Designing a minibinder for a YkgJ family cysteine cluster protein

This site on the Methanothrix YkgJ family cysteine cluster protein posed a problem of mixed chemistry. Its loops set hydrophobic side chains among charged groups and exposed backbone, so a binder had to cover greasy surface while accommodating polar neighbours.

Target sequence: MDENGPLRKPFSYQLTGMVHITKQNPEPWYREGLRFECIRCGRCCRSQGIVWVSPEECSAIADFLGVSQDVLIRDYLLECEHGFVLRDHLDMSCVMLQGDRCIIYPARPHQCRSYPFWAEILESRDAWLSEASRCPGINRGRLWSFRDIRERMLK

Starting binder, 86 residues: QSLADLRRRIGFIAERITGTPRQRMMKEFLLGLLRNQPNFSADQVRVIIKVLQSYLRRMSGERRERYGDDIEALIRDLEAYLAELQ

A model of the two together, with the target as the first chain:
């Protein structure tokens, strides 16, 4: 993760280490929080694209399903250089989707647990509103404070 | 649609992926497959298609105008290639 927030101090300068930090970065457009509540509709499982699974997450998912890691890798994952990605059904939906339900919902990888609080969705109000057209839980339910969002979104 | 052509087009797009950490992981995934896999399994082709679709979906502005049609065409050709594998 880089060191930049989406908004910068009035001088448009953000540095590490060596720079005296007497000025706060400008608050992001979502400073006052955002509403979100997952309604478990399964839409994101049909459209999110690649889902990364770390080795640690692989262990947790296997435990949740009550299978060995070898079985999980064989049946649900593709191994790659830096971990795993979830496989897909033939219709291109996530392999963990059955009907409209994610069978590993309580043990979802961080990528899925952090949705919709991804950097590219939070990039602008327009990006957020565009995502709202795809996810019925966006702009509904509890208010996630700025701090809540930052804690949920970091990978 | 030859595998060589598809690989070249995947590489062209992947080298130009920029953005968030998640989008950089997409770049690294595609480049890693090209580097390490002379041929793609059907499962790998499906994942490649999903990466391209996900990236395209959240592209905006000038980048979408510049690369969007090429990505859409690549997705269509990968879907055809996948059908021949199955």

All structures and effects here came from computational prediction, and none was measured. Substitutions always refer to the binder.

Initially, binder helix 2 lay against target Ile50, Trp52 and Trp118, while helix 3 ran past target Arg87, Asp88 and Met92. This design served as the first running best.

The first mutant, p.Arg22Trp with p.Lys50Ser and p.Arg58Gln, was predicted to impair binding severely. The original residues had formed salt bridges with target Glu120, Asp88 and Glu131, respectively. Removing those charges plausibly hurt, but the mutant could not be placed reliably, leaving its contacts unknown.

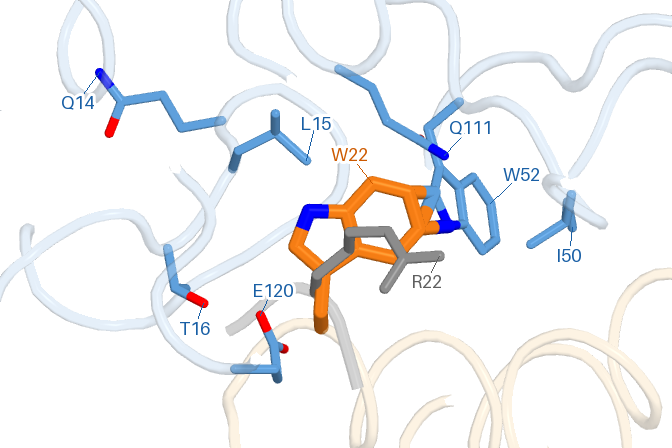
Binder p.Arg22Trp is shown with the old side chain gray, the new one orange, and target residues, including Gln111 and Glu120, blue. Throughout, dashed lines are the polar contacts of just the one model drawn; the text goes by what most predictions agree on, which may be fewer bonds.

Combining p.Phe29Tyr, p.Ile49Met and p.Lys50Ile also greatly impaired predicted binding. Isoleucine kept the lysine's packing but lost its salt bridge to target Asp88 and its hydrogen bonds to the backbone of target Gly49 and Met92. Binder Met49 lost touch with target Met92, and binder Tyr29 traded target Val85 for Cys80.

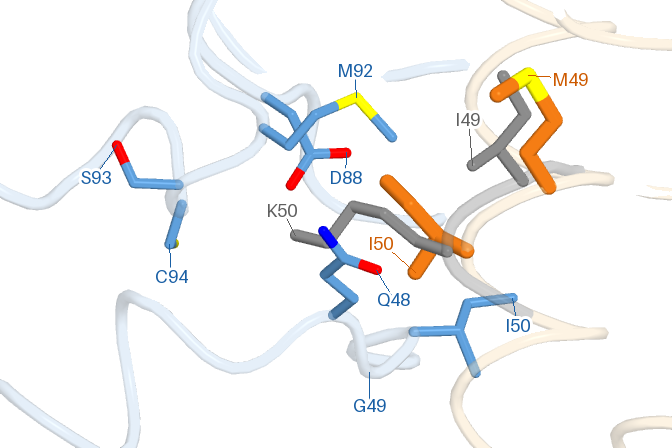
Binder p.Lys50Ile and p.Ile49Met appear with target Gly49, Asp88 and Met92.

A large impairment was likewise predicted for p.Gly32Glu, p.Lys50Phe and p.Arg57Lys. No dependable arrangement emerged. Phenylalanine could not supply the lysine's polar bonds, and the new glutamate might have repelled target Glu81, though both explanations were inferences.

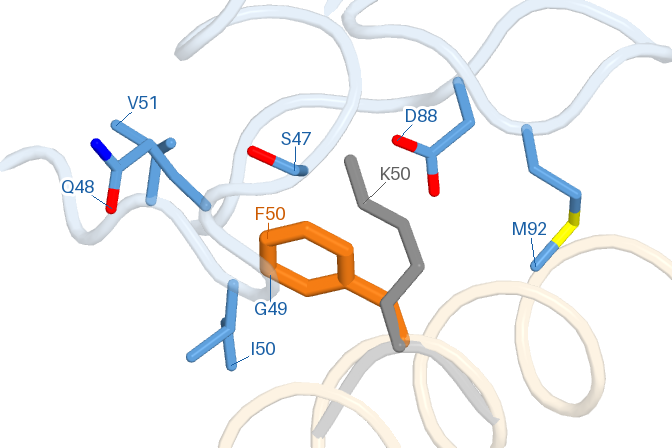
Binder p.Lys50Phe is overlaid on the earlier pose beside target Gly49, Asp88 and Met92.

Pairing p.Pro21Leu with p.Lys50His was predicted to impair binding sharply. Binder position 21 made no lasting contact either way. Histidine hydrogen-bonded to target Asp88 and the Met92 backbone but lacked the salt bridge and the Gly49 backbone bond, suggesting that lysine's charge and reach mattered.

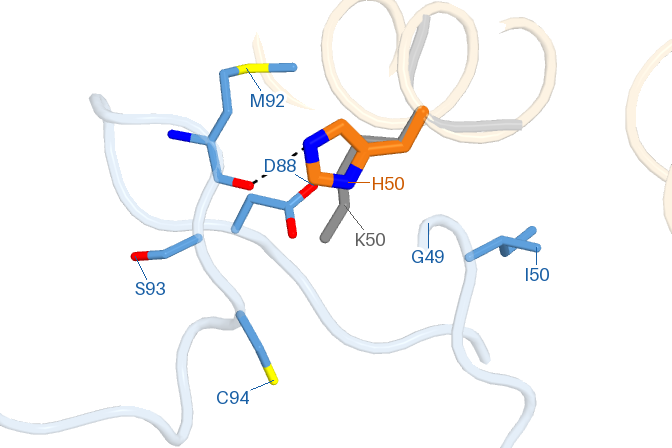
Binder p.Lys50His is drawn with target Gly49, Asp88 and Met92.

With p.Met25Gly and p.Asp43Gly, predicted binding was again heavily impaired. Binder Met25 had rested on target Trp52, while binder Asp43 had touched target Leu78 and paired with Arg87. The mutant's placement was uncertain, but glycine removed both side chains and may have loosened both helices.

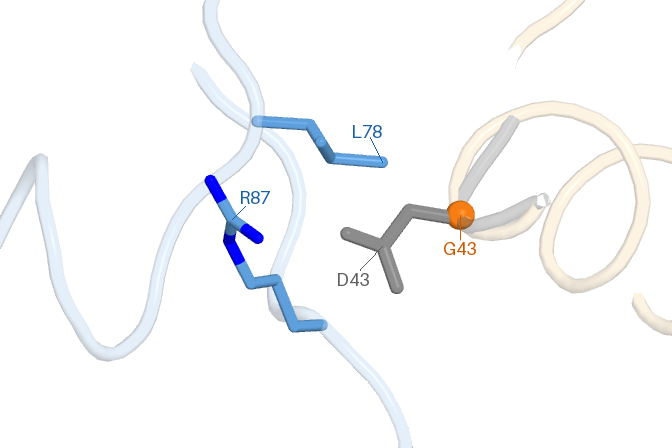
Binder p.Asp43Gly is overlaid on the earlier pose near target Leu78 and Arg87.

The mutant carrying p.Arg46Pro and p.Arg58Lys was predicted to impair binding. Lysine kept the charge but none of the arginine's contacts with target Gln48, Trp118 and Glu131. Proline only grazed target Met92, and binder Ile49 and Arg57 also lost contacts, perhaps through distortion of helix 3.

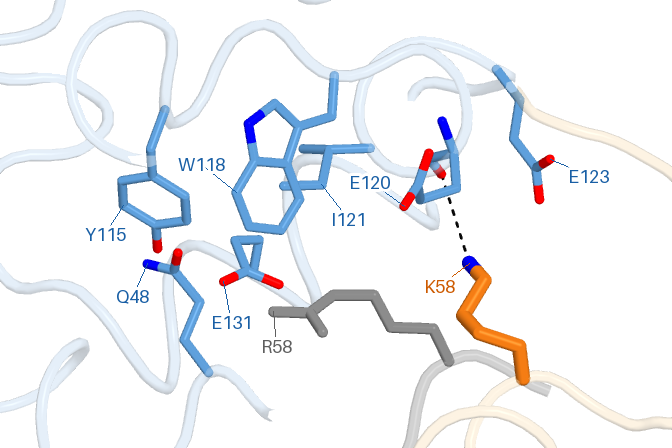
Binder p.Arg58Lys appears with target Gln48, Trp118 and Glu131.

On its own, p.Thr20Ile impaired predicted binding. This loop threonine had nestled against target Ala119 and Glu120, hydrogen-bonding to the latter. Isoleucine retained only the packing against Glu120, so the missing hydroxyl was a likely cause.

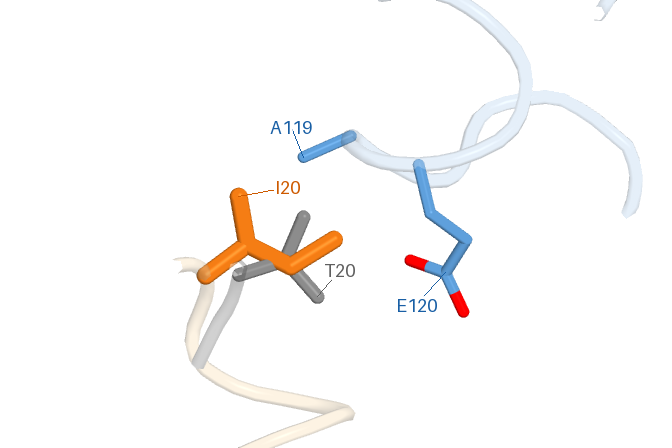
Binder p.Thr20Ile is shown beside target Ala119 and Glu120.

Together, p.Arg46Asp and p.Arg58His were predicted to impair binding. Aspartate still touched target Met92 but brought negative charge near target Asp88, and binder Ile49 lost its packing. Histidine contacted target Trp118 and Glu120, with a hydrogen bond replacing the salt bridge to Glu131. Either substitution could have been responsible.

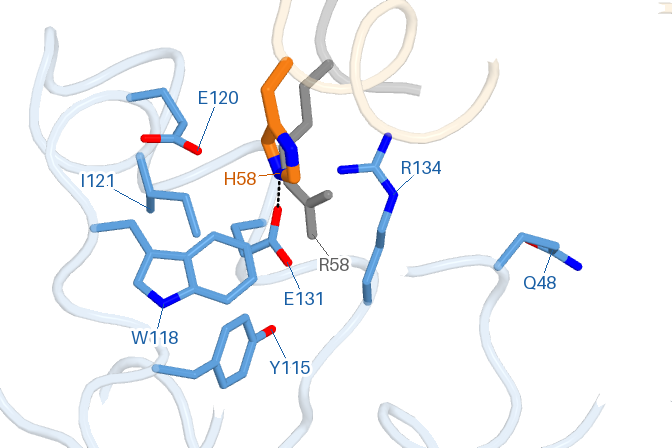
Binder p.Arg58His is drawn with target Trp118, Glu120 and Glu131.

The substitution p.Gln23Leu left predicted binding essentially unchanged and was not kept. The helix 2 glutamine had only brushed target Glu120, and leucine found no steady partner, as suited a peripheral position.

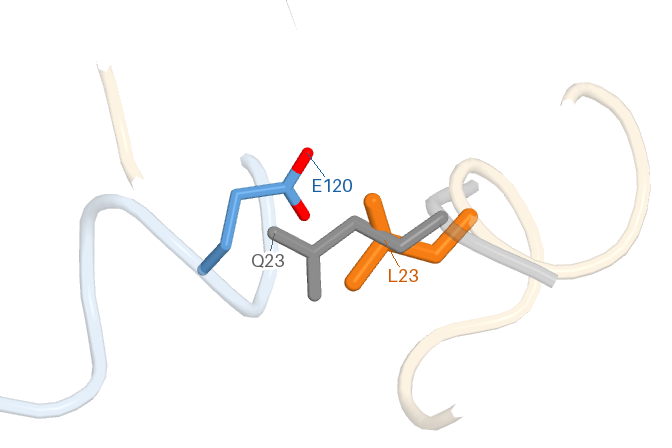
Binder p.Gln23Leu appears with target Glu120.

Little change was predicted for p.Arg22His with p.Phe29Leu, so the starting design remained the running best. Histidine gave up target Gln111 and Trp118 but held Glu120 through a hydrogen bond. Leucine kept target Trp52 and exchanged Ile50 and Val85 for Cys80. The retained contacts apparently sufficed.

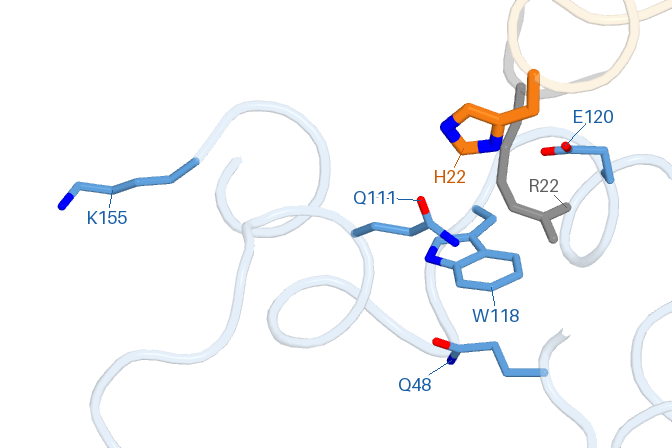
Binder p.Arg22His is shown with target Gln111, Trp118 and Glu120.

The combination of p.Arg58Tyr, p.Arg63Gly and p.Glu79Phe was predicted to improve binding and became the running best. Tyrosine lay against target Trp118, Glu120, Ile121 and Glu131, hydrogen-bonded to Glu131, and removed a positive charge near target Arg134. In helix 4, binder Phe79 gained contact with target Met92, while position 63 stayed off the interface. Both aromatic rings plausibly helped, but neither was tested alone.

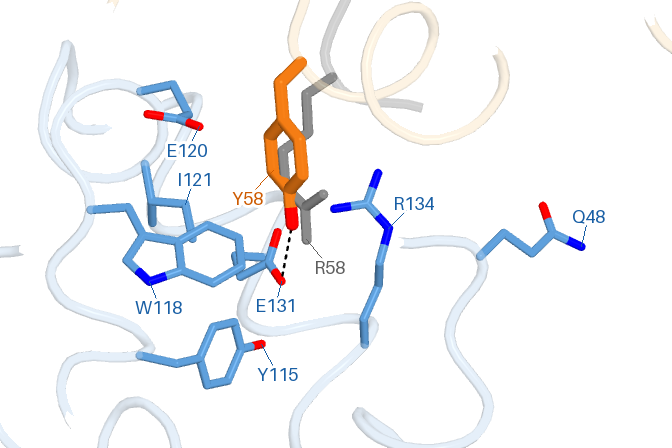
Binder p.Arg58Tyr is drawn among target Trp118, Ile121, Glu131 and Arg134.

Adding p.Met26Asp improved predicted binding, and it was carried forward. The helix 2 methionine had scarcely reached target Trp52, whereas aspartate hydrogen-bonded to it and touched target Ile50. Giving the indole NH an acceptor probably outweighed the loss of the bond from binder Lys50 to the target Gly49 backbone.

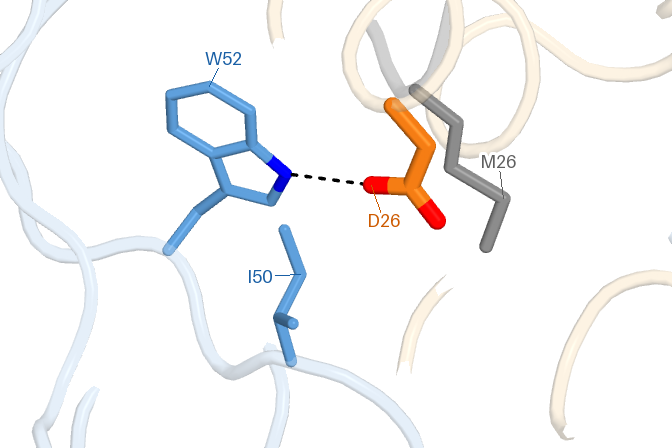
Binder p.Met26Asp appears beside target Ile50 and Trp52.

Tried alone on this running best, p.Phe29Tyr made no appreciable difference to predicted binding and was dropped. The ring kept target Trp52 and Cys80 but lost Ile50, and its hydroxyl gained no bond to the target. This hinted that the earlier mutant containing it had suffered from its other substitutions.

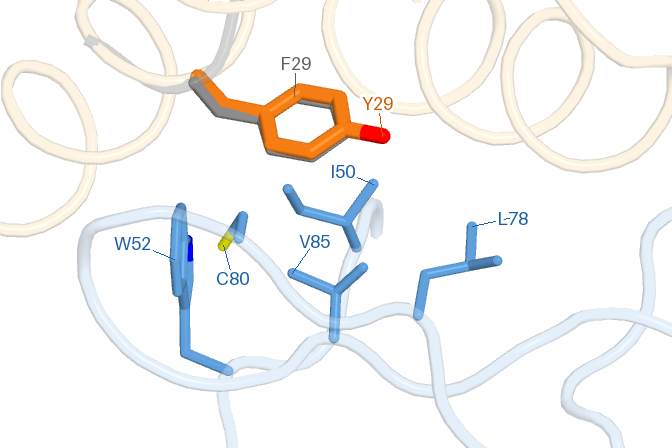
Binder p.Phe29Tyr is shown with target Ile50, Trp52 and Cys80.

Binding was predicted to improve with p.Glu28Asp and p.Val47Ala, and both joined the running best. Aspartate settled against target His82, which glutamate had only skimmed. Alanine, however, surrendered most of valine's packing against target Ile50, Leu78 and Val85, so the contacts did not readily explain the gain.

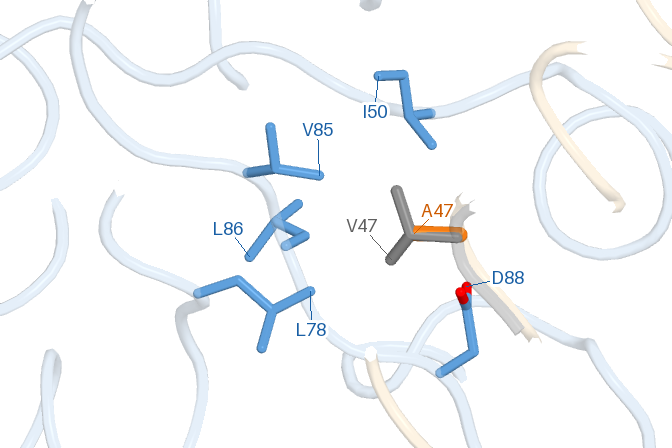
Binder p.Val47Ala is drawn with target Ile50, Leu78 and Val85.

The mutant with p.Arg22Met, p.Asp26Lys and p.Gln44Glu was predicted to impair binding. Methionine added target Leu154 but lost the salt bridge to Glu120, while lysine abandoned target Ile50 and Trp52. Glutamate sat more firmly against target Leu78. The added packing seemingly could not repay the lost polar bonds.

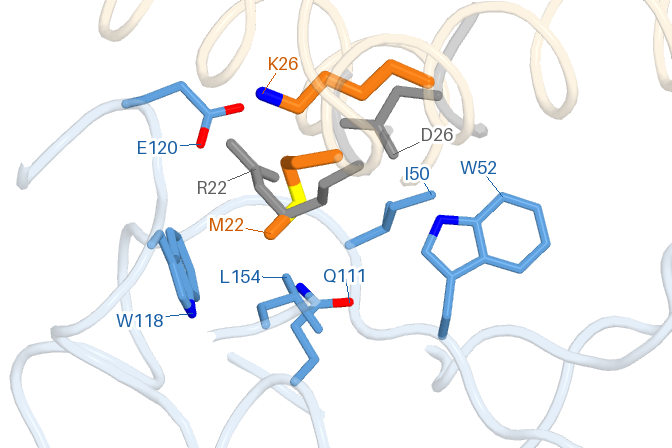
Binder p.Arg22Met and p.Asp26Lys appear with target Trp52, Glu120 and Leu154.

For p.Thr20Val, p.Asp26Arg and p.Asp43Arg, the prediction was severely impaired binding. The hydrogen bonds to target Glu120 and Trp52 disappeared, although binder Arg26 gained a salt bridge with target Glu120. Binder Arg43 faced target Arg87, probably turning attraction into repulsion.

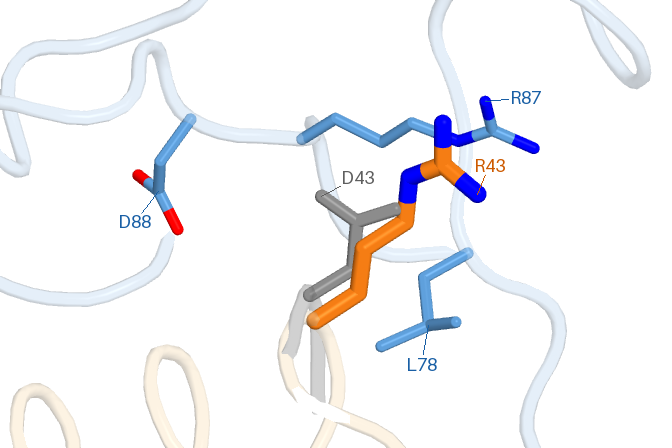
Binder p.Asp43Arg is shown near target Leu78, Arg87 and Asp88.

Predicted binding stayed about level with p.Arg57Gln, which was not adopted. Glutamine lost the hydrogen bond to the target Ser47 backbone but still touched target Arg134, now without a like charge. The two effects may have cancelled.

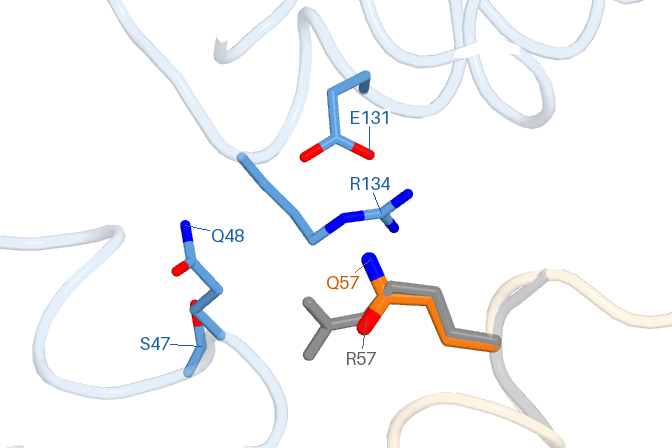
Binder p.Arg57Gln is drawn with target Ser47 and Arg134.

The overall best design carried p.Met26Asp, p.Glu28Asp, p.Val47Ala, p.Arg58Tyr, p.Arg63Gly and p.Glu79Phe, which together were predicted to improve binding greatly over the start.

Final sequence: QSLADLRRRIGFIAERITGTPRQRMDKDFLLGLLRNQPNFSADQVRAIIKVLQSYLRYMSGEGRERYGDDIEALIRDLFAYLAELQ

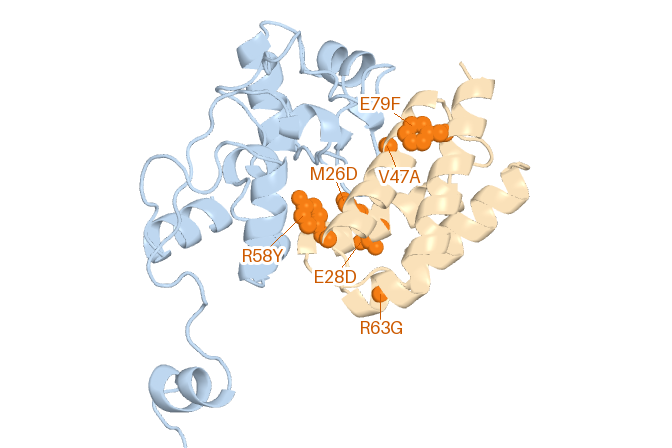
The final complex shows the target in pale blue and the binder in pale orange, with side chains that differ from the start as orange spheres.

The predictions favored a binder that matched the target's polar groups closely. That meant lysine at binder position 50 for target Asp88, aspartate at 43 for target Arg87, aspartate at 26 for target Trp52, and threonine at 20 with a donor such as arginine or histidine at 22 for target Glu120. Of these, only positions 20 and 26 were tested singly.

Around those bonds, the favored packing came from binder Met25 and a large hydrophobic residue at 29 against target Trp52, binder Tyr58 against target Trp118 and Ile121, and binder Phe79 against target Met92. Binder Asp28 and Ala47 were favored as a pair, while positions 23 and 57 tolerated the changes tried. The predictions argued against replacing binder Lys50 or removing the hydroxyl at 20. With the caution due to combined substitutions, they also disfavored positive charge at 26 or 43, negative charge at 46, and glycine or proline at helical contact positions.